Side-chain changes in a minibinder designed against a NUDIX hydrolase

The starting design was a 74-residue minibinder that laid two helices and their connecting loop against a NUDIX hydrolase from Chitinophagaceae. All structures and binding effects described here were computed, and none was measured.

Target sequence: MALFNVRVYGIMINAKREVLVMDEYIRGGYYTKFPGGGLEFGEGTLECMVREWQEELRQEIEVLEHIYTTDFFQISAFDNVTQIISIYYLVKARSPFVAKVSDQPFDFEVPAGVTEVEGARWIPWEQFSADVITLPIDKVVADLVKVKYAGYDTAGH

Starting binder sequence: MSAYDDEGLTAEELQRLTRRALDDLLDLQRRIAARGGGRLSDEEKAELARRQQRVFDLQQRLIAAWKRERAARQ

In silico complex, binder last:
Amino acid sequence: MALFNVRVYGIMINAKREVLVMDEYIRGGYYTKFPGGGLEFGEGTLECMVREWQEELRQEIEVLEHIYTTDFFQISAFDNVTQIISIYYLVKARSPFVAKVSDQPFDFEVPAGVTEVEGARWIPWEQFSADVITLPIDKVVADLVKVKYAGYDTAGH
Amino acid sequence: MSAYDDEGLTAEELQRLTRRALDDLLDLQRRIAARGGGRLSDEEKAELARRQQRVFDLQQRLIAAWKRERAARQ
């Protein structure tokens, strides 16, 4: 029986032209990813976006537009049997951003026995690229975002 | 404190290798898309998986190198 996992991510670019990412430690691996997560049965992708951003960042958002949906075969790096479909939206803050952020990648300790740690970070536009993003599909999106929104006016959003 | 990984590479060198590995993966994906319809063969799936794994492995080494270089500057 084939397995699918649908994941939904938000791209937020603030007034300073910085892109929000999550640095994560997951069972021995390090990942820089966009904020988001797995779609749950019984919710749509927009409801998933709102839920994930509240859970991860306590951040109210508005979804502005769809950016990209996976159009190549992608297999999960974790189990090599699950096909991943990832959906990316442009979002903006609907409340002041108050989540704790770091200035450095992976600026956290991983205590013994802990399997997951995460932290938020803003990446200045000039430094944002596929090179600083971990998973191949997210690298594709980083390059696409860099081109598509090079002149995008965030106007304090 | 050494800025090199186990194979003697700096973060900058690992970054270049990771970019090349990504380009190799994307090139294969583009060739598959260009050939037109149908499901991927078992051989195509296996090669895509190998190239995905190489990008991920290099990225892990790159992250470790960044952490070492950050510690060495302190």

The binder's first helix ran past target residues Asp131, Pro136, Lys139, Asp143 and Phe72, and its loop met Phe73. The second helix crossed the target's Ile75, Thr134 and Tyr30 and reached Pro105. Each step mutated the best design so far and was compared with it.

Methionine in place of Leu40 was predicted to be tolerated, with no clear gain, and was not kept. Both side chains rested against target Phe73 from the binder's loop, suggesting that either flexible hydrophobic group could cover this ring.

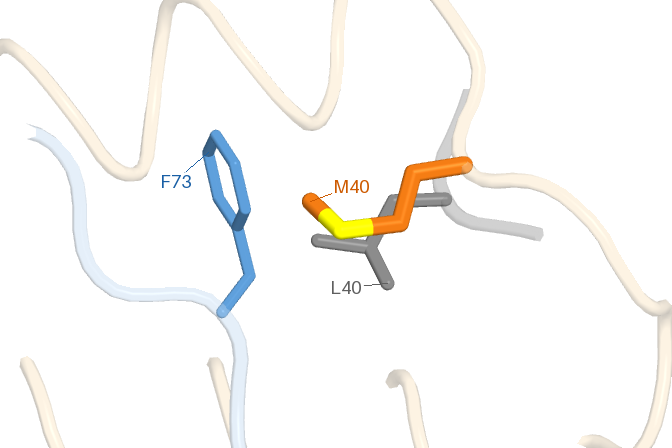
Methionine in place of Leu40 near Phe73, with the old side chain gray, the new one orange and target residues blue. These views use one predicted model apiece and draw its polar contacts as dashes; only those that persist from model to model count as bonds in the text.

Isoleucine in place of Gln60 made the binder far less likely to bind, by the model. On the second helix, the glutamine had lain against target Gly29 and Tyr30 and hydrogen-bonded to the Tyr30 backbone. Isoleucine has no polar group for that bond, and the variant could not be placed reliably.

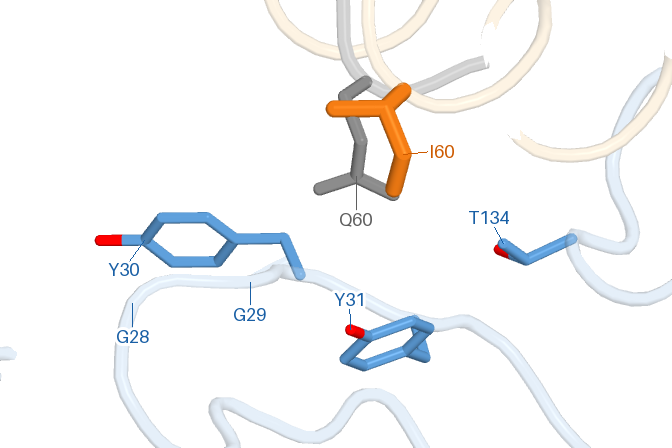
Isoleucine in place of Gln60, with target Gly29, Tyr30 and Tyr31.

With glycine in place of Gln60, predicted affinity was also far lower, and the binding position was again uncertain. Since removing the side chain did no better, crowding by isoleucine seemed a less likely explanation than the loss of glutamine's contacts.

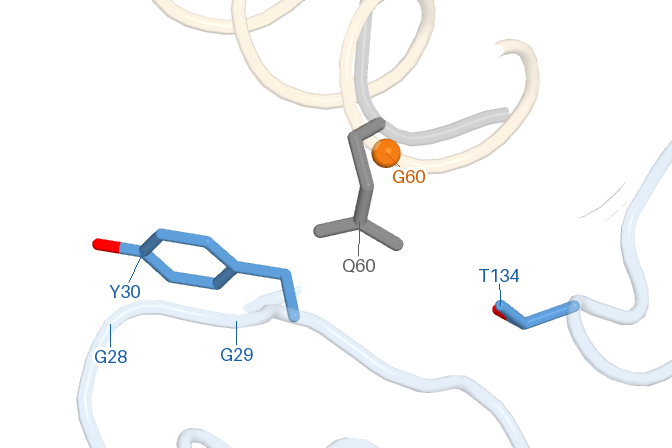
Glycine in place of Gln60, with target Gly29 and Tyr30.

Arginine in place of Ala33 was predicted to be advantageous and gave a new best design. The alanine, on the first helix, had made no lasting contact. Arginine reached target Asp71, forming a salt bridge and a hydrogen bond to its backbone. These apparently outweighed the contacts lost between binder Leu25 and target Pro136, and binder Leu40 and target Phe73.

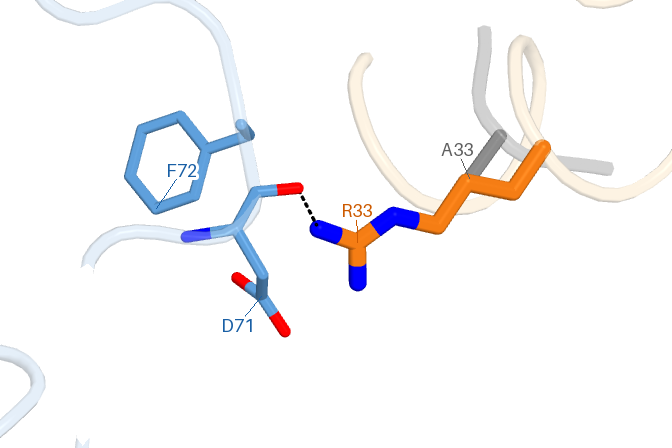
Arginine in place of Ala33, with target Asp71 and Phe72.

Glutamate in place of Leu26, together with phenylalanine in place of Arg33, was predicted to be severely damaging. No dependable arrangement of the complex emerged. The pair put a charge where the first helix had grazed hydrophobic target Val140, and removed the partner of Asp71. Either could have been responsible.

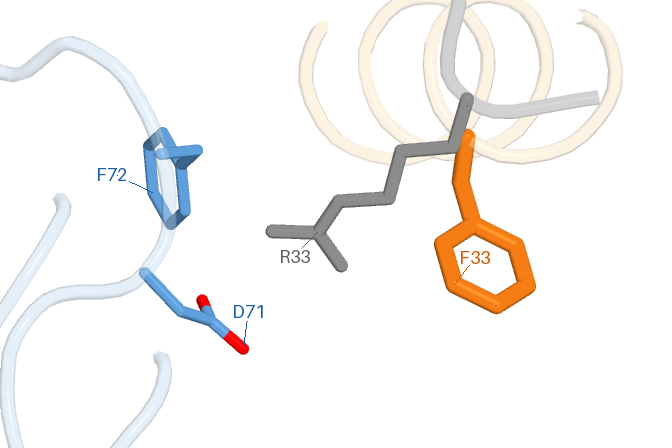
Phenylalanine in place of Arg33 near target Asp71 and Phe72, with the variant laid onto the earlier design's pose.

Glutamate in place of Arg19 lowered predicted affinity sharply. From the first helix, the arginine had formed salt bridges with target Asp131 and Asp143. Glutamate still touched Asp131, but set one negative charge beside another, probably turning attraction into repulsion.

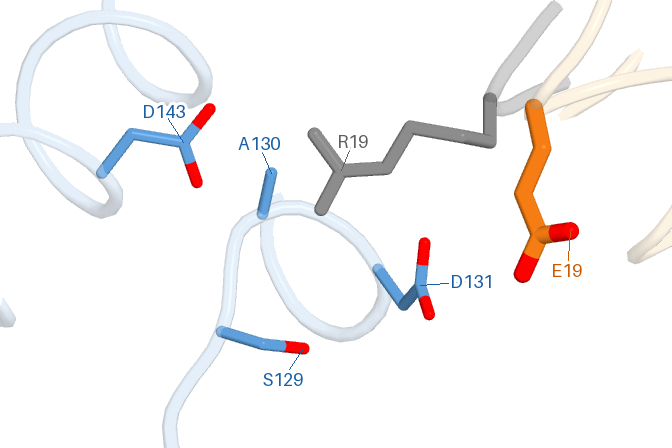
Glutamate in place of Arg19, with target Asp131 and Asp143.

Valine in place of Gln60 left the binder much less likely to bind, by the model, and without a well-defined position. Like isoleucine and glycine, valine could not make the side-chain hydrogen bond to the target's Tyr30 backbone, which strengthened the inference that this bond helped anchor the second helix.

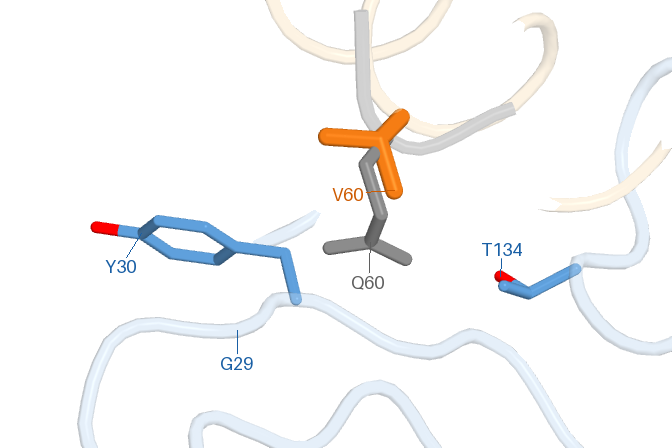
Valine in place of Gln60, with target Gly29 and Tyr30.

Isoleucine in place of Lys67 left predicted affinity about the same, so lysine stayed. Both residues leaned on target Tyr30 from the second helix, suggesting that hydrocarbon against the ring mattered more here than charge.

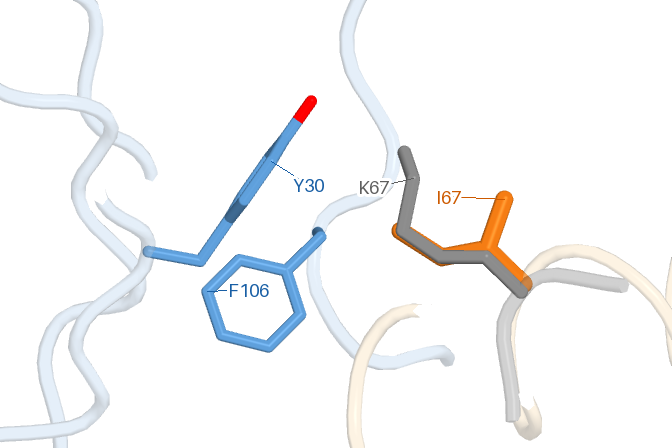
Isoleucine in place of Lys67, with target Tyr30 and Phe106.

Glycine in place of Arg19 was predicted to be highly damaging. The salt bridges to target Asp131 and Asp143 vanished, and nothing replaced them. Because glycine brought no negative charge, losing arginine appeared sufficient for a large penalty, although glycine may also have weakened the helix.

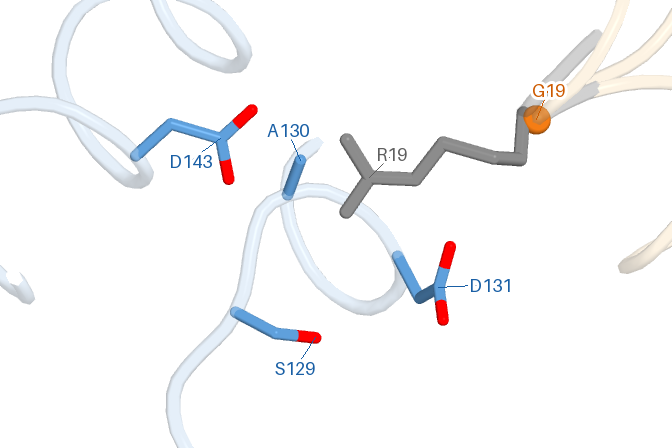
Glycine in place of Arg19, with target Asp131 and Asp143.

Predicted affinity was lower with glycine in place of Arg33. The interactions with target Asp71 disappeared, as did a contact between binder Phe56 and target Ala77. This agreed with the earlier gain from arginine over alanine, another residue too short to reach the aspartate.

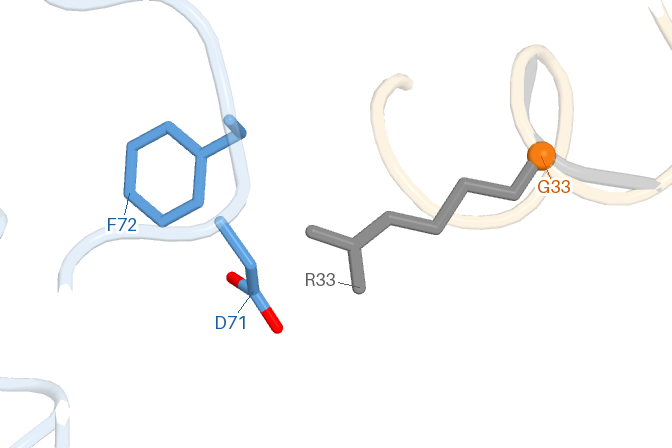
Glycine in place of Arg33, with target Asp71 and Phe72.

Lysine in place of Arg33, combined with serine in place of Ala49, made binding less likely, by the model. Lysine kept the charge but made no persistent contact, perhaps because it lacked arginine's reach and broad hydrogen-bonding group. Serine, on the second helix, only brushed target Ile75, as alanine had, and Asn80. Binder Leu40 regained target Phe73, while binder Gln52 lost a hydrogen bond to the Phe73 backbone. The two mutations' effects could not be separated.

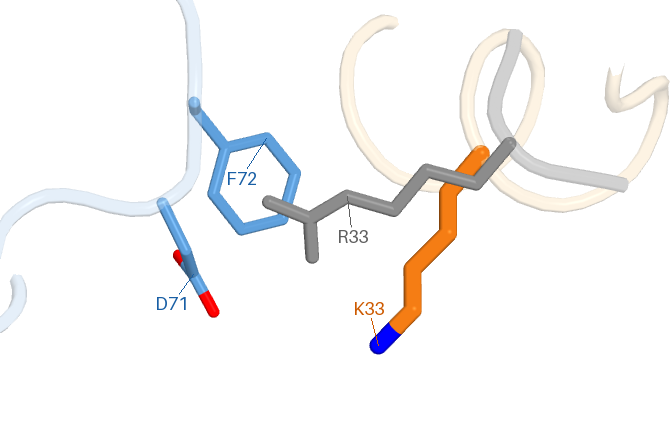
Lysine in place of Arg33, with target Asp71 and Phe72.

Glutamine in place of Leu62 was predicted to be tolerated but offered no advantage, and leucine remained. This second-helix residue had only skimmed target Asp131, and glutamine made no regular contact, so the position seemed peripheral. Binder Phe56 lost touch with target Thr134 at no evident cost.

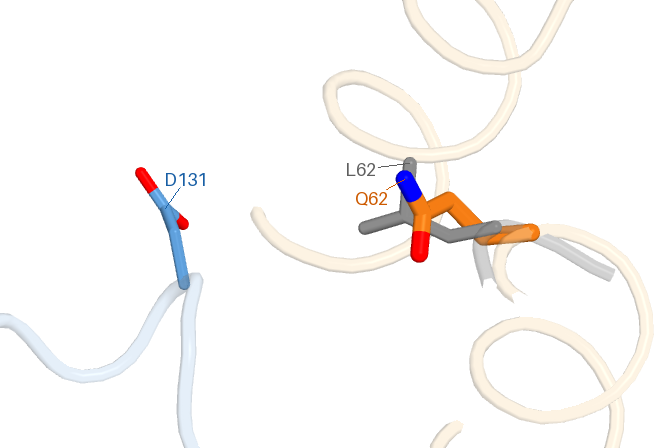
Glutamine in place of Leu62, with target Asp131.

Leucine in place of Ala3 and arginine in place of Trp66 together raised predicted affinity, and both were carried forward. Position 3, in the binder's N-terminal loop, had no stable target contact either way. On the second helix, arginine hydrogen-bonded to the backbone of target Asp131, which tryptophan had scarcely reached. That bond was a plausible source of the gain, though neither mutation was tested alone. Other contacts shifted too: binder Leu25 returned to target Pro136, and binder Arg19 gave up its salt bridge with Asp131.

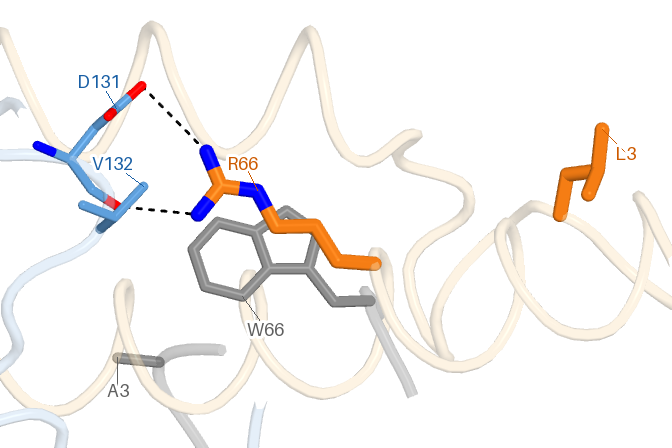
Arginine in place of Trp66, from the variant also carrying leucine in place of Ala3, with target Asp131 and Val132.

Isoleucine in place of Phe56 made the binder more likely to bind, by the model, and this became the best design so far. The ring, midway along the second helix, had touched target Tyr31, Thr134 and Leu135, whereas isoleucine settled against Leu135 and Pro136. Binder Gln59 gained contact with target Ile133, and binder Gln60 with Gly29. The smaller hydrophobic side chain may have let the helix sit more snugly.

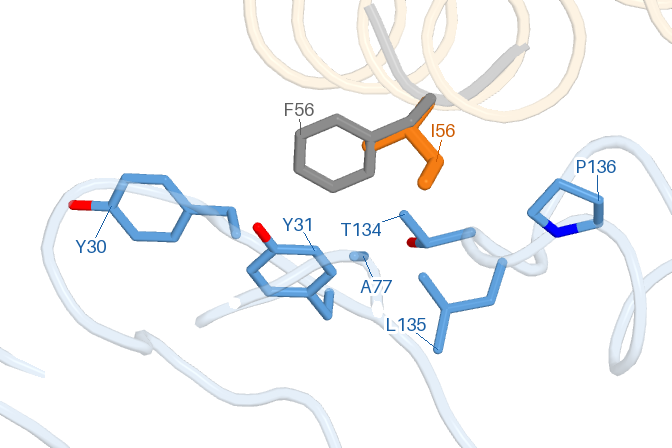
Isoleucine in place of Phe56, with target Tyr31, Thr134, Leu135 and Pro136.

Glutamate in place of Gln15 made little difference to predicted affinity and was not adopted. On the first helix, a hydrogen bond to target Asp131 gave way to a like charge close by. The contacts did not explain why this cost so little.

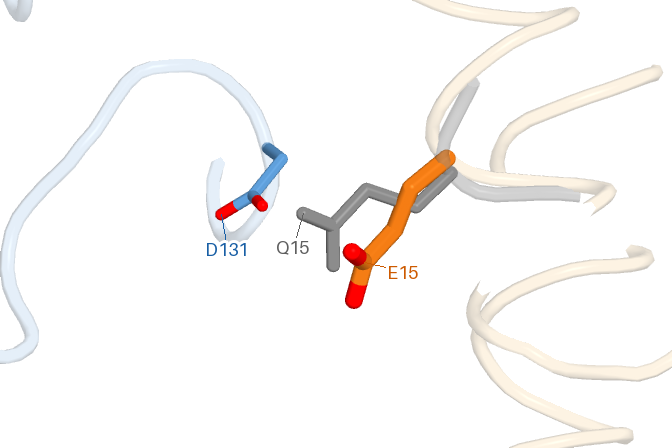
Glutamate in place of Gln15, with target Asp131.

Asparagine in place of Leu22 was predicted to be tolerated, without displacing the best design so far. Leucine had pressed against target Pro136 and Lys139 from the first helix, and asparagine hardly met them. Several other contacts loosened, but binder Ile32 and Arg33 now touched target Phe72, and binder Arg19 touched Asp131, which may have compensated.

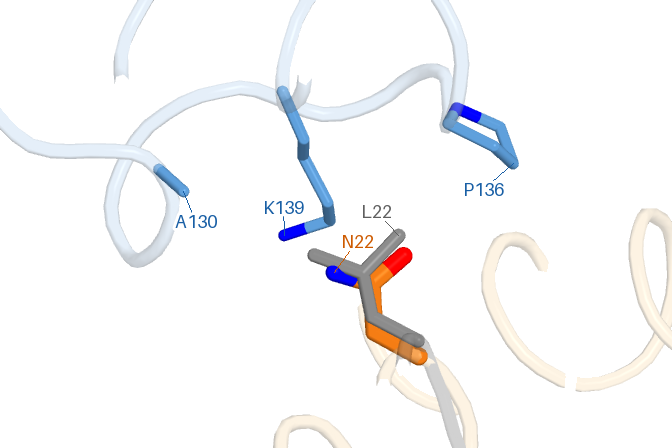
Asparagine in place of Leu22, with target Pro136 and Lys139.

Asparagine in place of Ile56 was predicted to be damaging. Close contact with target Leu135 and Pro136 became glancing, and binder Gln59 lost its hold on Ile133 and the Asp131 backbone. A polar amide was probably a poor match for this hydrophobic patch.

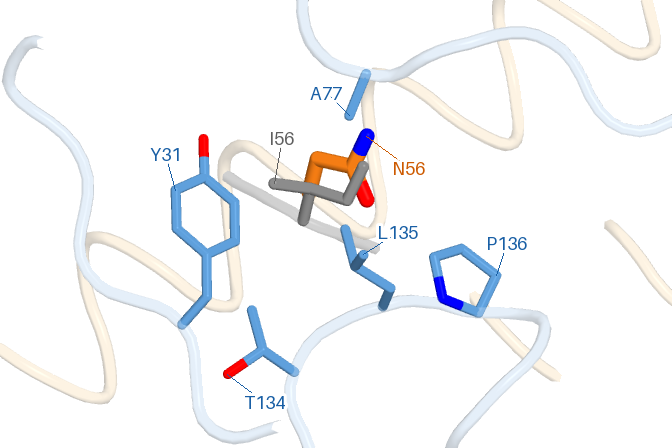
Asparagine in place of Ile56, with target Ala77, Leu135 and Pro136.

The best design overall thus carried leucine in place of Ala3, arginine in place of Ala33, isoleucine in place of Phe56 and arginine in place of Trp66. Its interface was modelled with confidence, and its predicted affinity was far higher than that of the starting design.

Final binder sequence: MSLYDDEGLTAEELQRLTRRALDDLLDLQRRIRARGGGRLSDEEKAELARRQQRVIDLQQRLIAARKRERAARQ

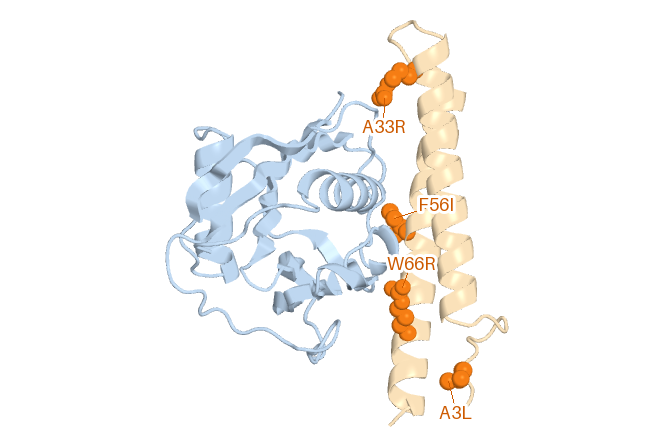
The whole final complex, with the target pale blue, the binder pale orange and side chains that differ from the start as orange spheres.

For this target, the predictions favored a hydrophobic contact flanked by well-placed polar groups. Binder position 56 did best with isoleucine against target Leu135 and Pro136, ahead of both phenylalanine and asparagine. Position 60 called for glutamine bonded to the target's Tyr30 backbone. Arginine was preferred at position 19, facing target Asp143 and Asp131, and at 33, facing Asp71. Arginine at 66, bonded to the Asp131 backbone, was supported only as part of a pair. Binder positions 15, 22, 40, 62 and 67 each accepted the one alternative tried. The predictions argued against isoleucine, valine or glycine at 60, an acidic residue at 19, glycine at 19 or 33, and a small polar side chain at 56.